The target was a bacterial CBS domain-containing protein, and the binder was a nanobody (VHH) of 113 residues.

Target sequence: MRATVAPIERFMSSVLVVIAPEQPLLEAARLMRLHSIRHLPVVQKGKLVGILSQRDVHLLETLDDVDPARVLVEEAMVRDLYTVEPDEPIDHVASQMAERRIGTAVVAHGPKLLGLFTTTDALRALAAYAIAGEVPGGDEAME

Starting nanobody: DVQLVESGGGLVQPGGSLRLSCAASESLSSISTMAWYRQGPGEQRELVAVILRSGSTGYADSVKGRFTISRDNAKNMVYLLMSNLRPEDTAVYYCNRLFADPWGQGTQVTVSS

The site on the target ran from a helix bearing Arg55, Asp56, Leu59 and Leu60, through a loop containing Leu63, Asp65 and Val71, to the helical Glu74, Glu75 and Ala76 and the loop from Met77 to Leu81. Arg100 and Arg101 also bordered it. Numbering is sequential along each chain and follows no antibody scheme.

All structures and binding outcomes here were computed, and none was measured. Each design carried substitutions in the template, meaning the best nanobody up to that point, and was compared with it.

The Val50Leu substitution in CDR2 was predicted to spare affinity for the target. Valine had rested against the target's Leu60 and Leu63, whereas leucine kept only Leu63. Elsewhere, binder Arg97 gained a salt bridge to target Asp80, while binder Leu47 and Tyr59 lost their contacts. The larger side chain seemed to trade contacts without benefit, and the template kept valine.

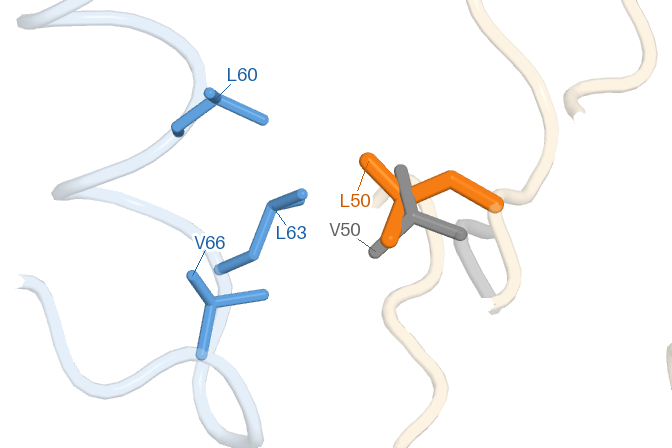
Val50Leu beside target Leu60, Leu63 and Val66, with the old side chain in gray, the new one in orange and target residues in blue. Dashes in these pictures mark polar contacts in a single prediction; the discussion ignores those that don't recur across predictions.

In the computational screen, Arg97Lys in CDR3 was predicted to leave binding about the same. Arginine had sat near the target's Arg79, a potentially repulsive pairing, and lysine made no consistent contact. Any relief may have been offset by binder Phe99 leaving target Ala76. The substitution was not kept.

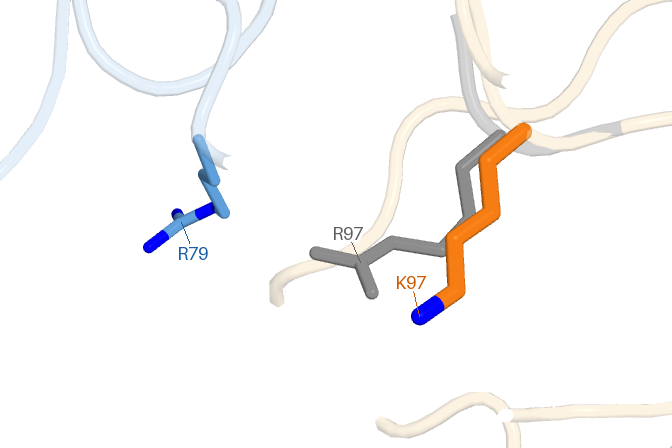
Arg97Lys near target Arg79.

Taken on its own, Arg97Trp appeared neutral for modelled binding and was also set aside. Tryptophan removed the positive charge but found no lasting partner, and binder Leu52 lost its hold on target Val71. Together with the lysine result, this suggested that the nearby like charge cost little in this pose.

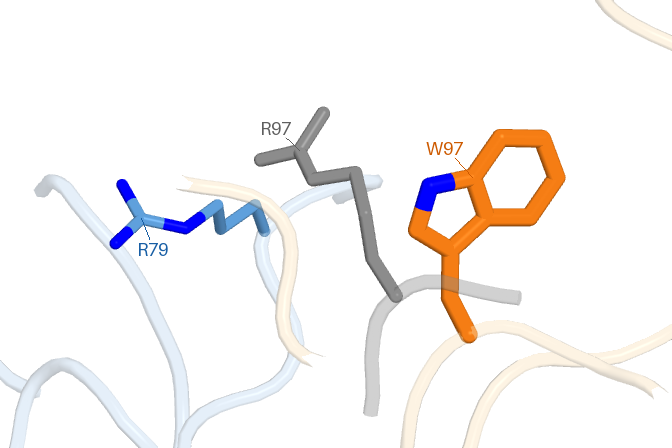
Arg97Trp near target Arg79.

Predicted affinity after Leu98Met, also in CDR3, was essentially unchanged. Leucine had lain against the target's Leu60 and Ala76. Methionine offered similar hydrophobic bulk with more flexibility, but the variant could not be placed reliably, so its contacts were unknown. Leucine stayed.

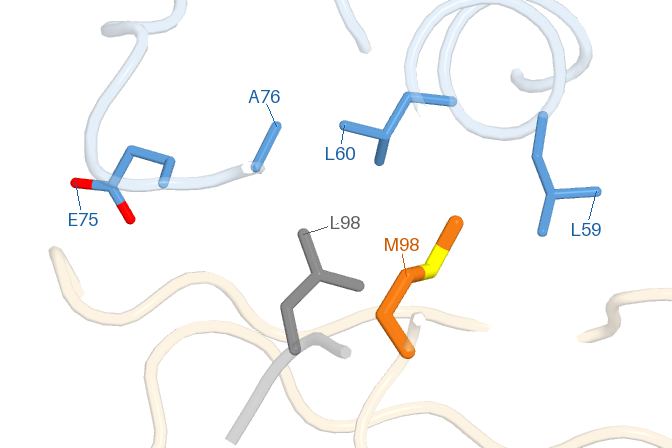
Leu98Met with target Leu59, Leu60, Glu75 and Ala76.

The computed outcome of Leu98Ala against the template was flat for binding. Alanine removed most of the side chain that had met target Leu60 and Ala76, and the pose was again uncertain. The contacts did not explain this tolerance, and the starting nanobody remained the template.

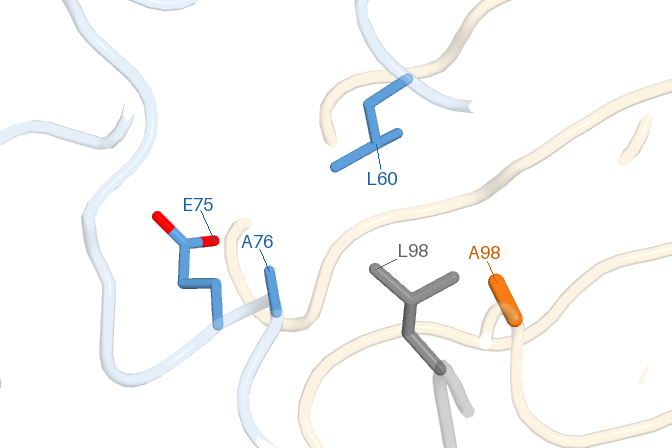
Leu98Ala with target Leu60, Glu75 and Ala76.

Benchmarked against the template, the Phe99Gly variant ranked far higher for predicted binding. The CDR3 phenylalanine had leaned on the target's Asp56 and Ala76. Without the ring, the nanobody shifted and the Gly99 backbone hydrogen-bonded to target Arg55. Binder Ser32 gained hydrogen bonds to target Arg79 and the Glu74 backbone, while several older polar contacts went, including the salt bridge from binder Arg53 to Glu74. The ring had probably obstructed a better fit, which a small, flexible glycine allowed. This design became the template.

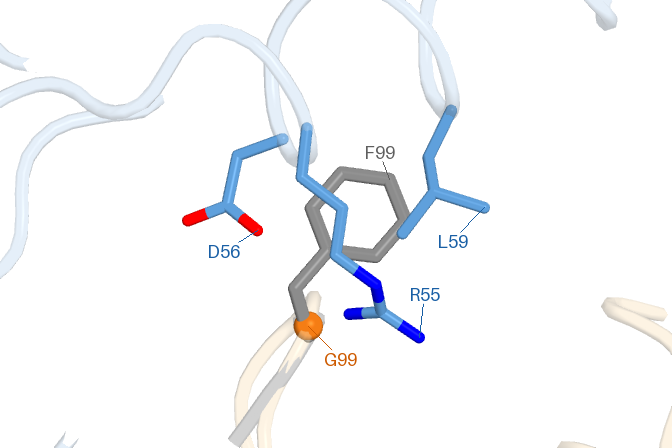
Phe99Gly with target Arg55, Asp56 and Leu59, the old binder laid onto the new pose.

The Thr33Pro + Gly58Ile + Leu98Phe combination was predicted to compromise affinity severely, and it gave no dependable pose. In the template, CDR1's Thr33 had hydrogen-bonded to the target's Glu75 backbone, CDR2's Gly58 had skimmed the target loop at Leu63, Asp65 and Val66, and Leu98 had nestled against target Asp56, Leu59 and Leu60. Proline could have distorted its loop, and either larger residue could have crowded the interface. Their effects could not be separated, and none was kept.

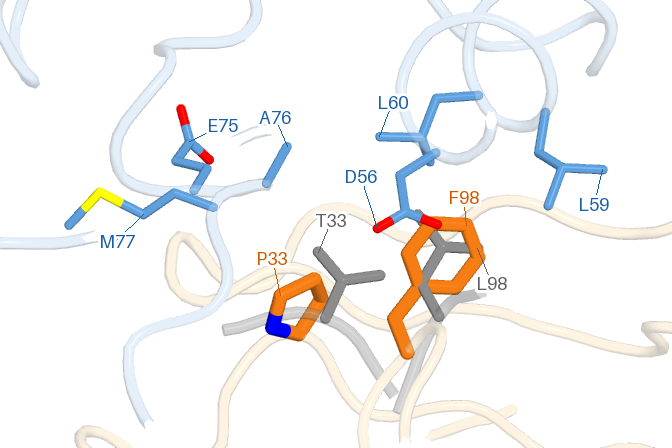
Leu98Phe and Thr33Pro with target Asp56, Leu59, Leu60, Glu75, Ala76 and Met77.

In the screen, Leu52Gln in CDR2 was predicted to weaken binding sharply. Leucine had covered the target's Val71 and part of Glu75, while the glutamine variant had no reliable placement. A polar amide was probably a poor replacement at a contact that relied on nonpolar surface. The template kept leucine.

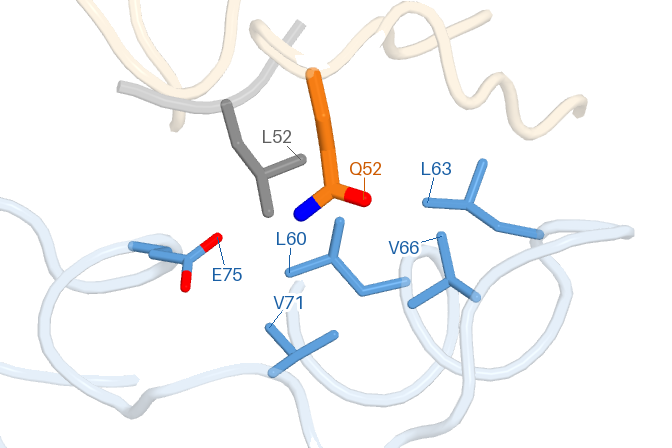
Leu52Gln with target Leu60, Leu63, Val66, Val71 and Glu75.

By itself, Gly58Val appeared to disfavor predicted binding strongly, and it was dropped. Glycine had only grazed the target's Leu63, Asp65 and Val66, and with valine the pose became uncertain. A branched side chain may have been hard to accommodate so close to that loop, or the binder's backbone may have needed glycine's freedom.

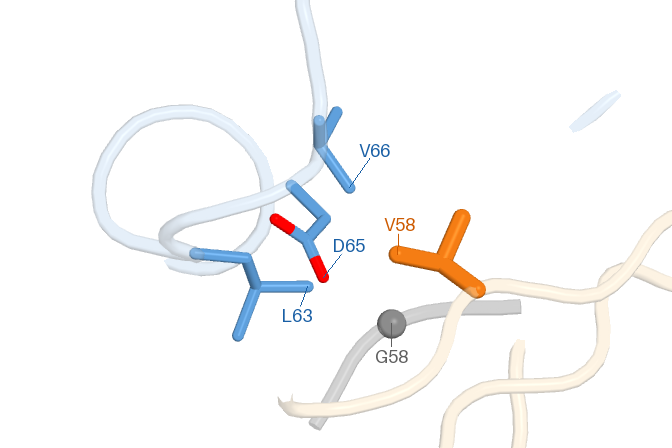
Gly58Val beside target Leu63, Asp65 and Val66.

Predicted affinity after Ser30Arg + Thr33Val + Ser56Arg was improved. In CDR2, Ser56 had lacked a regular partner, but arginine reached across the target's Val71 and formed a salt bridge with Glu75. In CDR1, Val33 exchanged threonine's hydrogen bond to the Glu75 backbone for a nonpolar contact with target Ala76, while Arg30 only brushed target Arg79 and Asp80. The new charge pair and the hydrophobic contact were both plausible contributors, though neither was tested alone. All three substitutions entered the template.

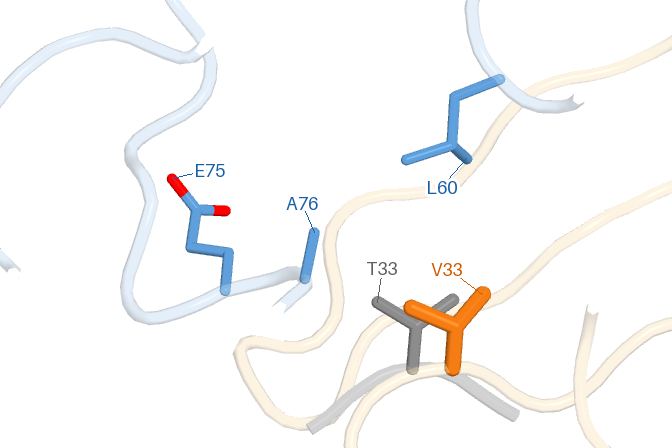
Thr33Val with target Leu60, Glu75 and Ala76.

The computed outcome of Leu52Arg was strongly negative for binding. Leucine had been lying against the target's Glu75, and arginine might have paired with that acid, yet no convincing pose emerged. As with glutamine, the position seemed to need a compact nonpolar side chain more than a polar partner. Leucine was retained.

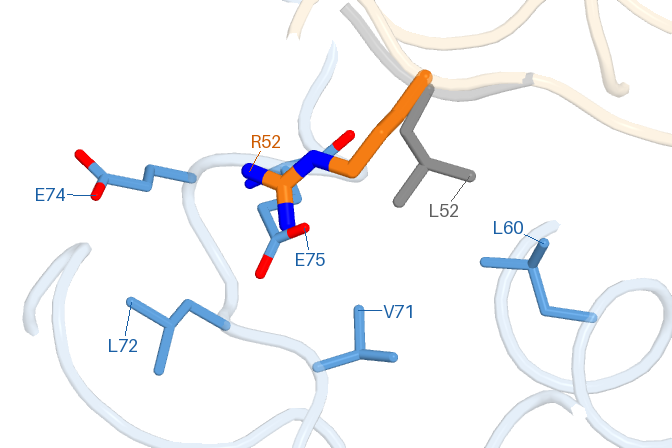
Leu52Arg with target Leu60, Val71, Leu72, Glu74 and Glu75, the variant laid onto the earlier design's pose.

Against the template, the Arg53Thr variant ranked higher for predicted binding. This CDR2 arginine had pressed against the target's Arg79, bringing like charges together. Threonine instead hydrogen-bonded to the backbone of target Glu74 and Glu75, and its own backbone also bonded with that of Glu75. Binder Ile31 gained contact with target Asp80 as Ser32 lost its contacts. A short, neutral hydroxyl side chain probably both relieved repulsion and suited the exposed backbone. Thr53 was carried forward.

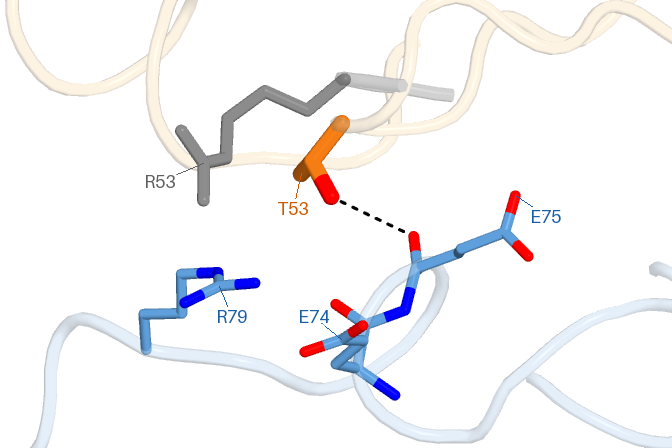
Arg53Thr with target Glu74, Glu75 and Arg79.

The Ser29Phe + Ser32Gly + Ala100Gly combination was predicted to boost affinity. None of the old residues had held a consistent contact. In CDR1, Phe29 now lay against the target's Arg79, as aromatic rings often do with arginine, and Gly32 lightly touched target Met77. Gly100 in CDR3 remained without a partner. Binder Arg30 also gained backbone-to-backbone hydrogen bonds with target Arg79 and Asp80, although Ile31 left Asp80. CDR1 appeared to sit better along this loop, but no single substitution could be credited. The design became the template.

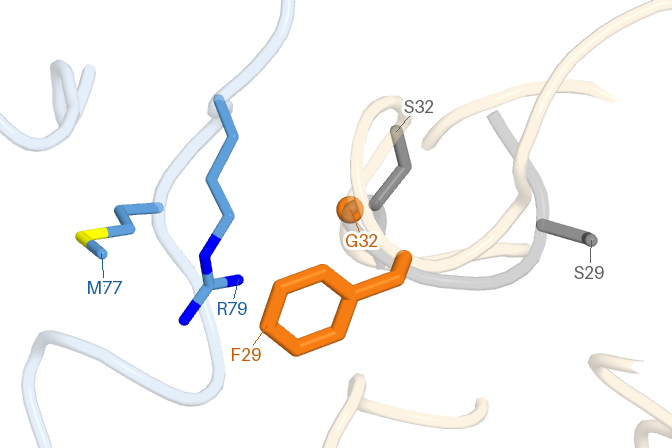
Ser29Phe and Ser32Gly with target Met77 and Arg79, the old binder laid onto the new pose.

In the screen, Arg30Leu + Gly58Val + Gly99Glu was predicted to weaken binding greatly. The pose moved, and Leu30 kept neither arginine's salt bridge to target Asp80 nor its backbone bonds. Glu99 lost glycine's bond to target Arg55. Val58 did reach target Val66, but binder Val50 came off target Leu60 and Phe29 came off Arg79. Valine at 58 had already fared badly alone, so the cost of the other two substitutions was unclear. The template stood.

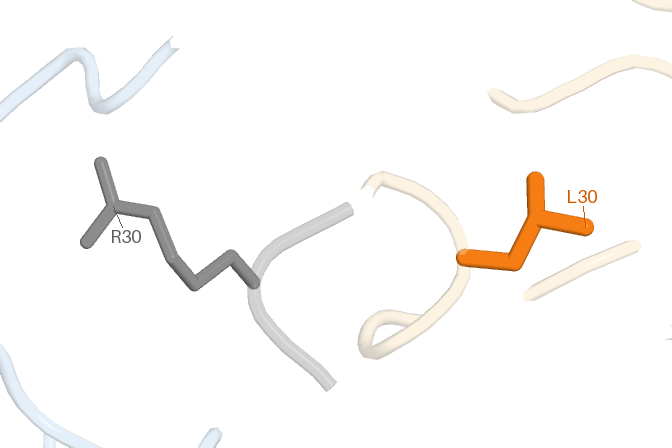
Arg30Leu, with the old binder laid onto the new pose and no target residue close enough to draw.

Taken together, Arg30Lys + Leu52Asn + Arg97Asn appeared to disfavor predicted binding heavily, and were discarded. The variant had no trustworthy pose. Lysine preserved the charge that had paired with target Asp80, but Asn52 put a polar group where leucine had met target Val71 and Glu75. Asn97 removed an arginine that by then formed a salt bridge with target Asp56 and rested on Val78. The earlier results at position 52 made it a likely contributor, without clearing the others.

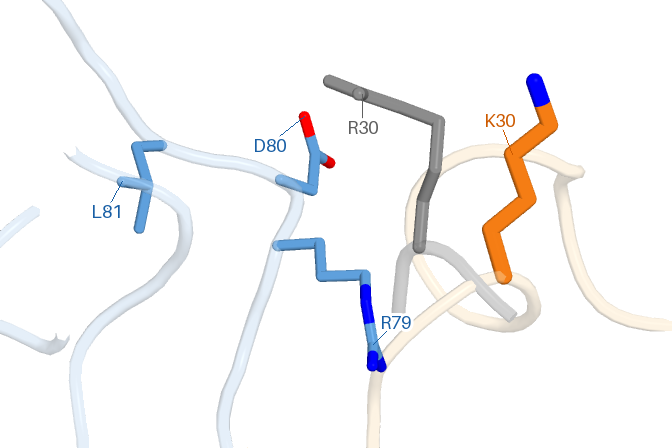
Arg30Lys with target Arg79, Asp80 and Leu81, the variant laid onto the earlier design's pose.

Predicted affinity after Val33Thr + Leu52Phe + Arg56Ser was much reduced. Thr33 traded the contact with target Ala76 for a hydrogen bond to the Glu75 backbone. Phe52 kept leucine's partners and added target Leu60. Ser56 lost arginine's salt bridge to target Glu75, its contact with Val71 and its hydrogen bond to the Arg70 backbone. Binder Phe29 and Arg30 also lost contacts with target Arg79. The ring's extra reach did not appear to make up for these losses, and the template was unchanged.

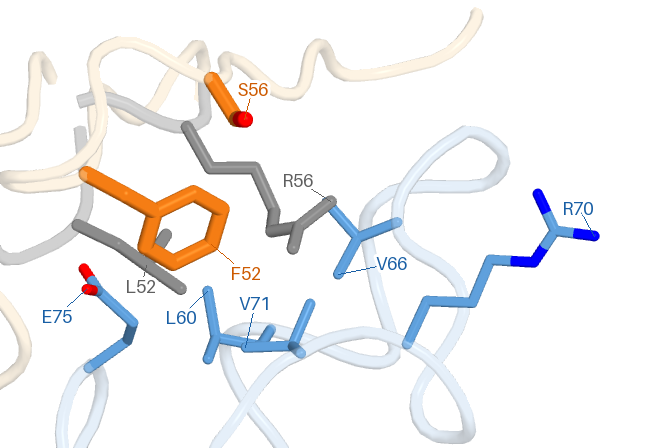
Leu52Phe and Arg56Ser with target Leu60, Val66, Arg70, Val71 and Glu75.

The computed outcome of Phe29Leu + Ile31Leu + Arg56Ser was negative for binding. Leu29 only grazed the target's Arg79, where the ring had lain against it, and Leu31 was as marginal at target Val78 as isoleucine had been. Ser56 merely brushed target Glu75, and binder Thr53 lost its bond to the Glu74 backbone. The smaller side chains at 29 and 56 were the likelier causes, though neither was isolated. Nothing was carried forward.

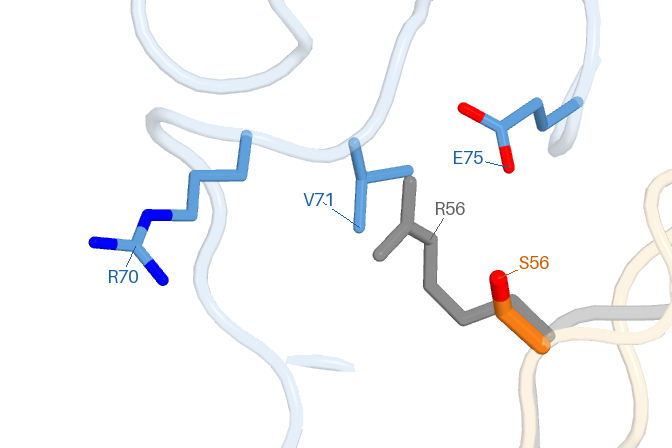
Arg56Ser with target Arg70, Val71 and Glu75.

Benchmarked against the template, Ile31Phe + Ser54Lys + Arg97Asn ranked lower for predicted binding. Phe31 reached the target's Asp80. In CDR2, Lys54 replaced serine's hydrogen bond to target Glu75 with a salt bridge to Glu74, but came close to the like charge of Arg79. Asn97 lost the contacts with target Asp56 and Val78, and binder Phe29 and Arg30 again lost contacts with Arg79. The new interactions seemed to come at the expense of established ones, and the design was not adopted.

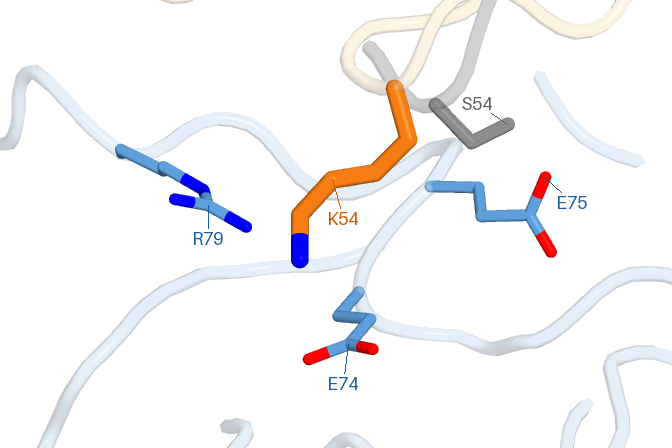
Ser54Lys with target Glu74, Glu75 and Arg79.

The best design overall carried Ser29Phe + Ser30Arg + Ser32Gly + Thr33Val + Arg53Thr + Ser56Arg + Phe99Gly + Ala100Gly. It ranked far above the starting nanobody for predicted binding, and its interface was modelled with confidence.

Final nanobody: DVQLVESGGGLVQPGGSLRLSCAASESLFRIGVMAWYRQGPGEQRELVAVILTSGRTGYADSVKGRFTISRDNAKNMVYLLMSNLRPEDTAVYYCNRLGGDPWGQGTQVTVSS

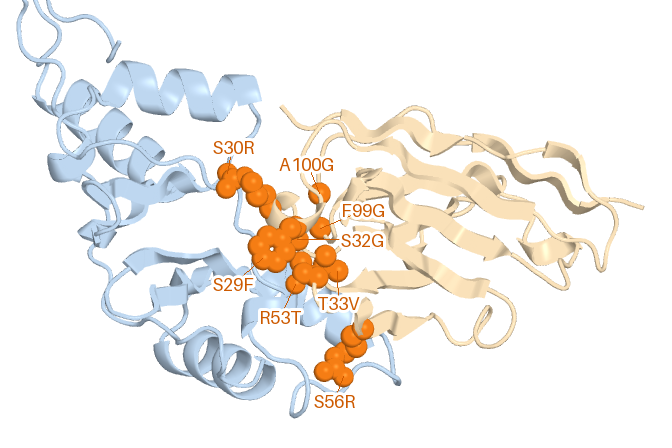
The whole final complex, with the target in pale blue, the binder in pale orange and the side chains that differ from the start as orange spheres.

The predictions favored a nonpolar core of moderate size, with binder Leu47, Val50 and Leu98 covering the target's Leu59, Leu60 and Leu63, Leu52 on Val71, and Val33 on Ala76. The clearest single-substitution evidence supported glycine at binder position 99, leucine at 52, glycine at 58 and threonine at 53, where it could bond to the backbone of target Glu74 and Glu75.

Around that core, the favored design paired binder Arg56 and Ser54 with target Glu75, Arg30 with Asp80, and Arg97 with Asp56, and laid the ring of Phe29 on Arg79. Support for these came from modelled contacts and combined substitutions, so their individual worth was less certain. The predictions argued against phenylalanine at binder position 99, polar or charged residues at 52, branched side chains at 58, and arginine at 53 facing the target's Arg79. They also disfavored designs that added a local contact while loosening CDR1 from the target's Arg79 and Asp80 loop.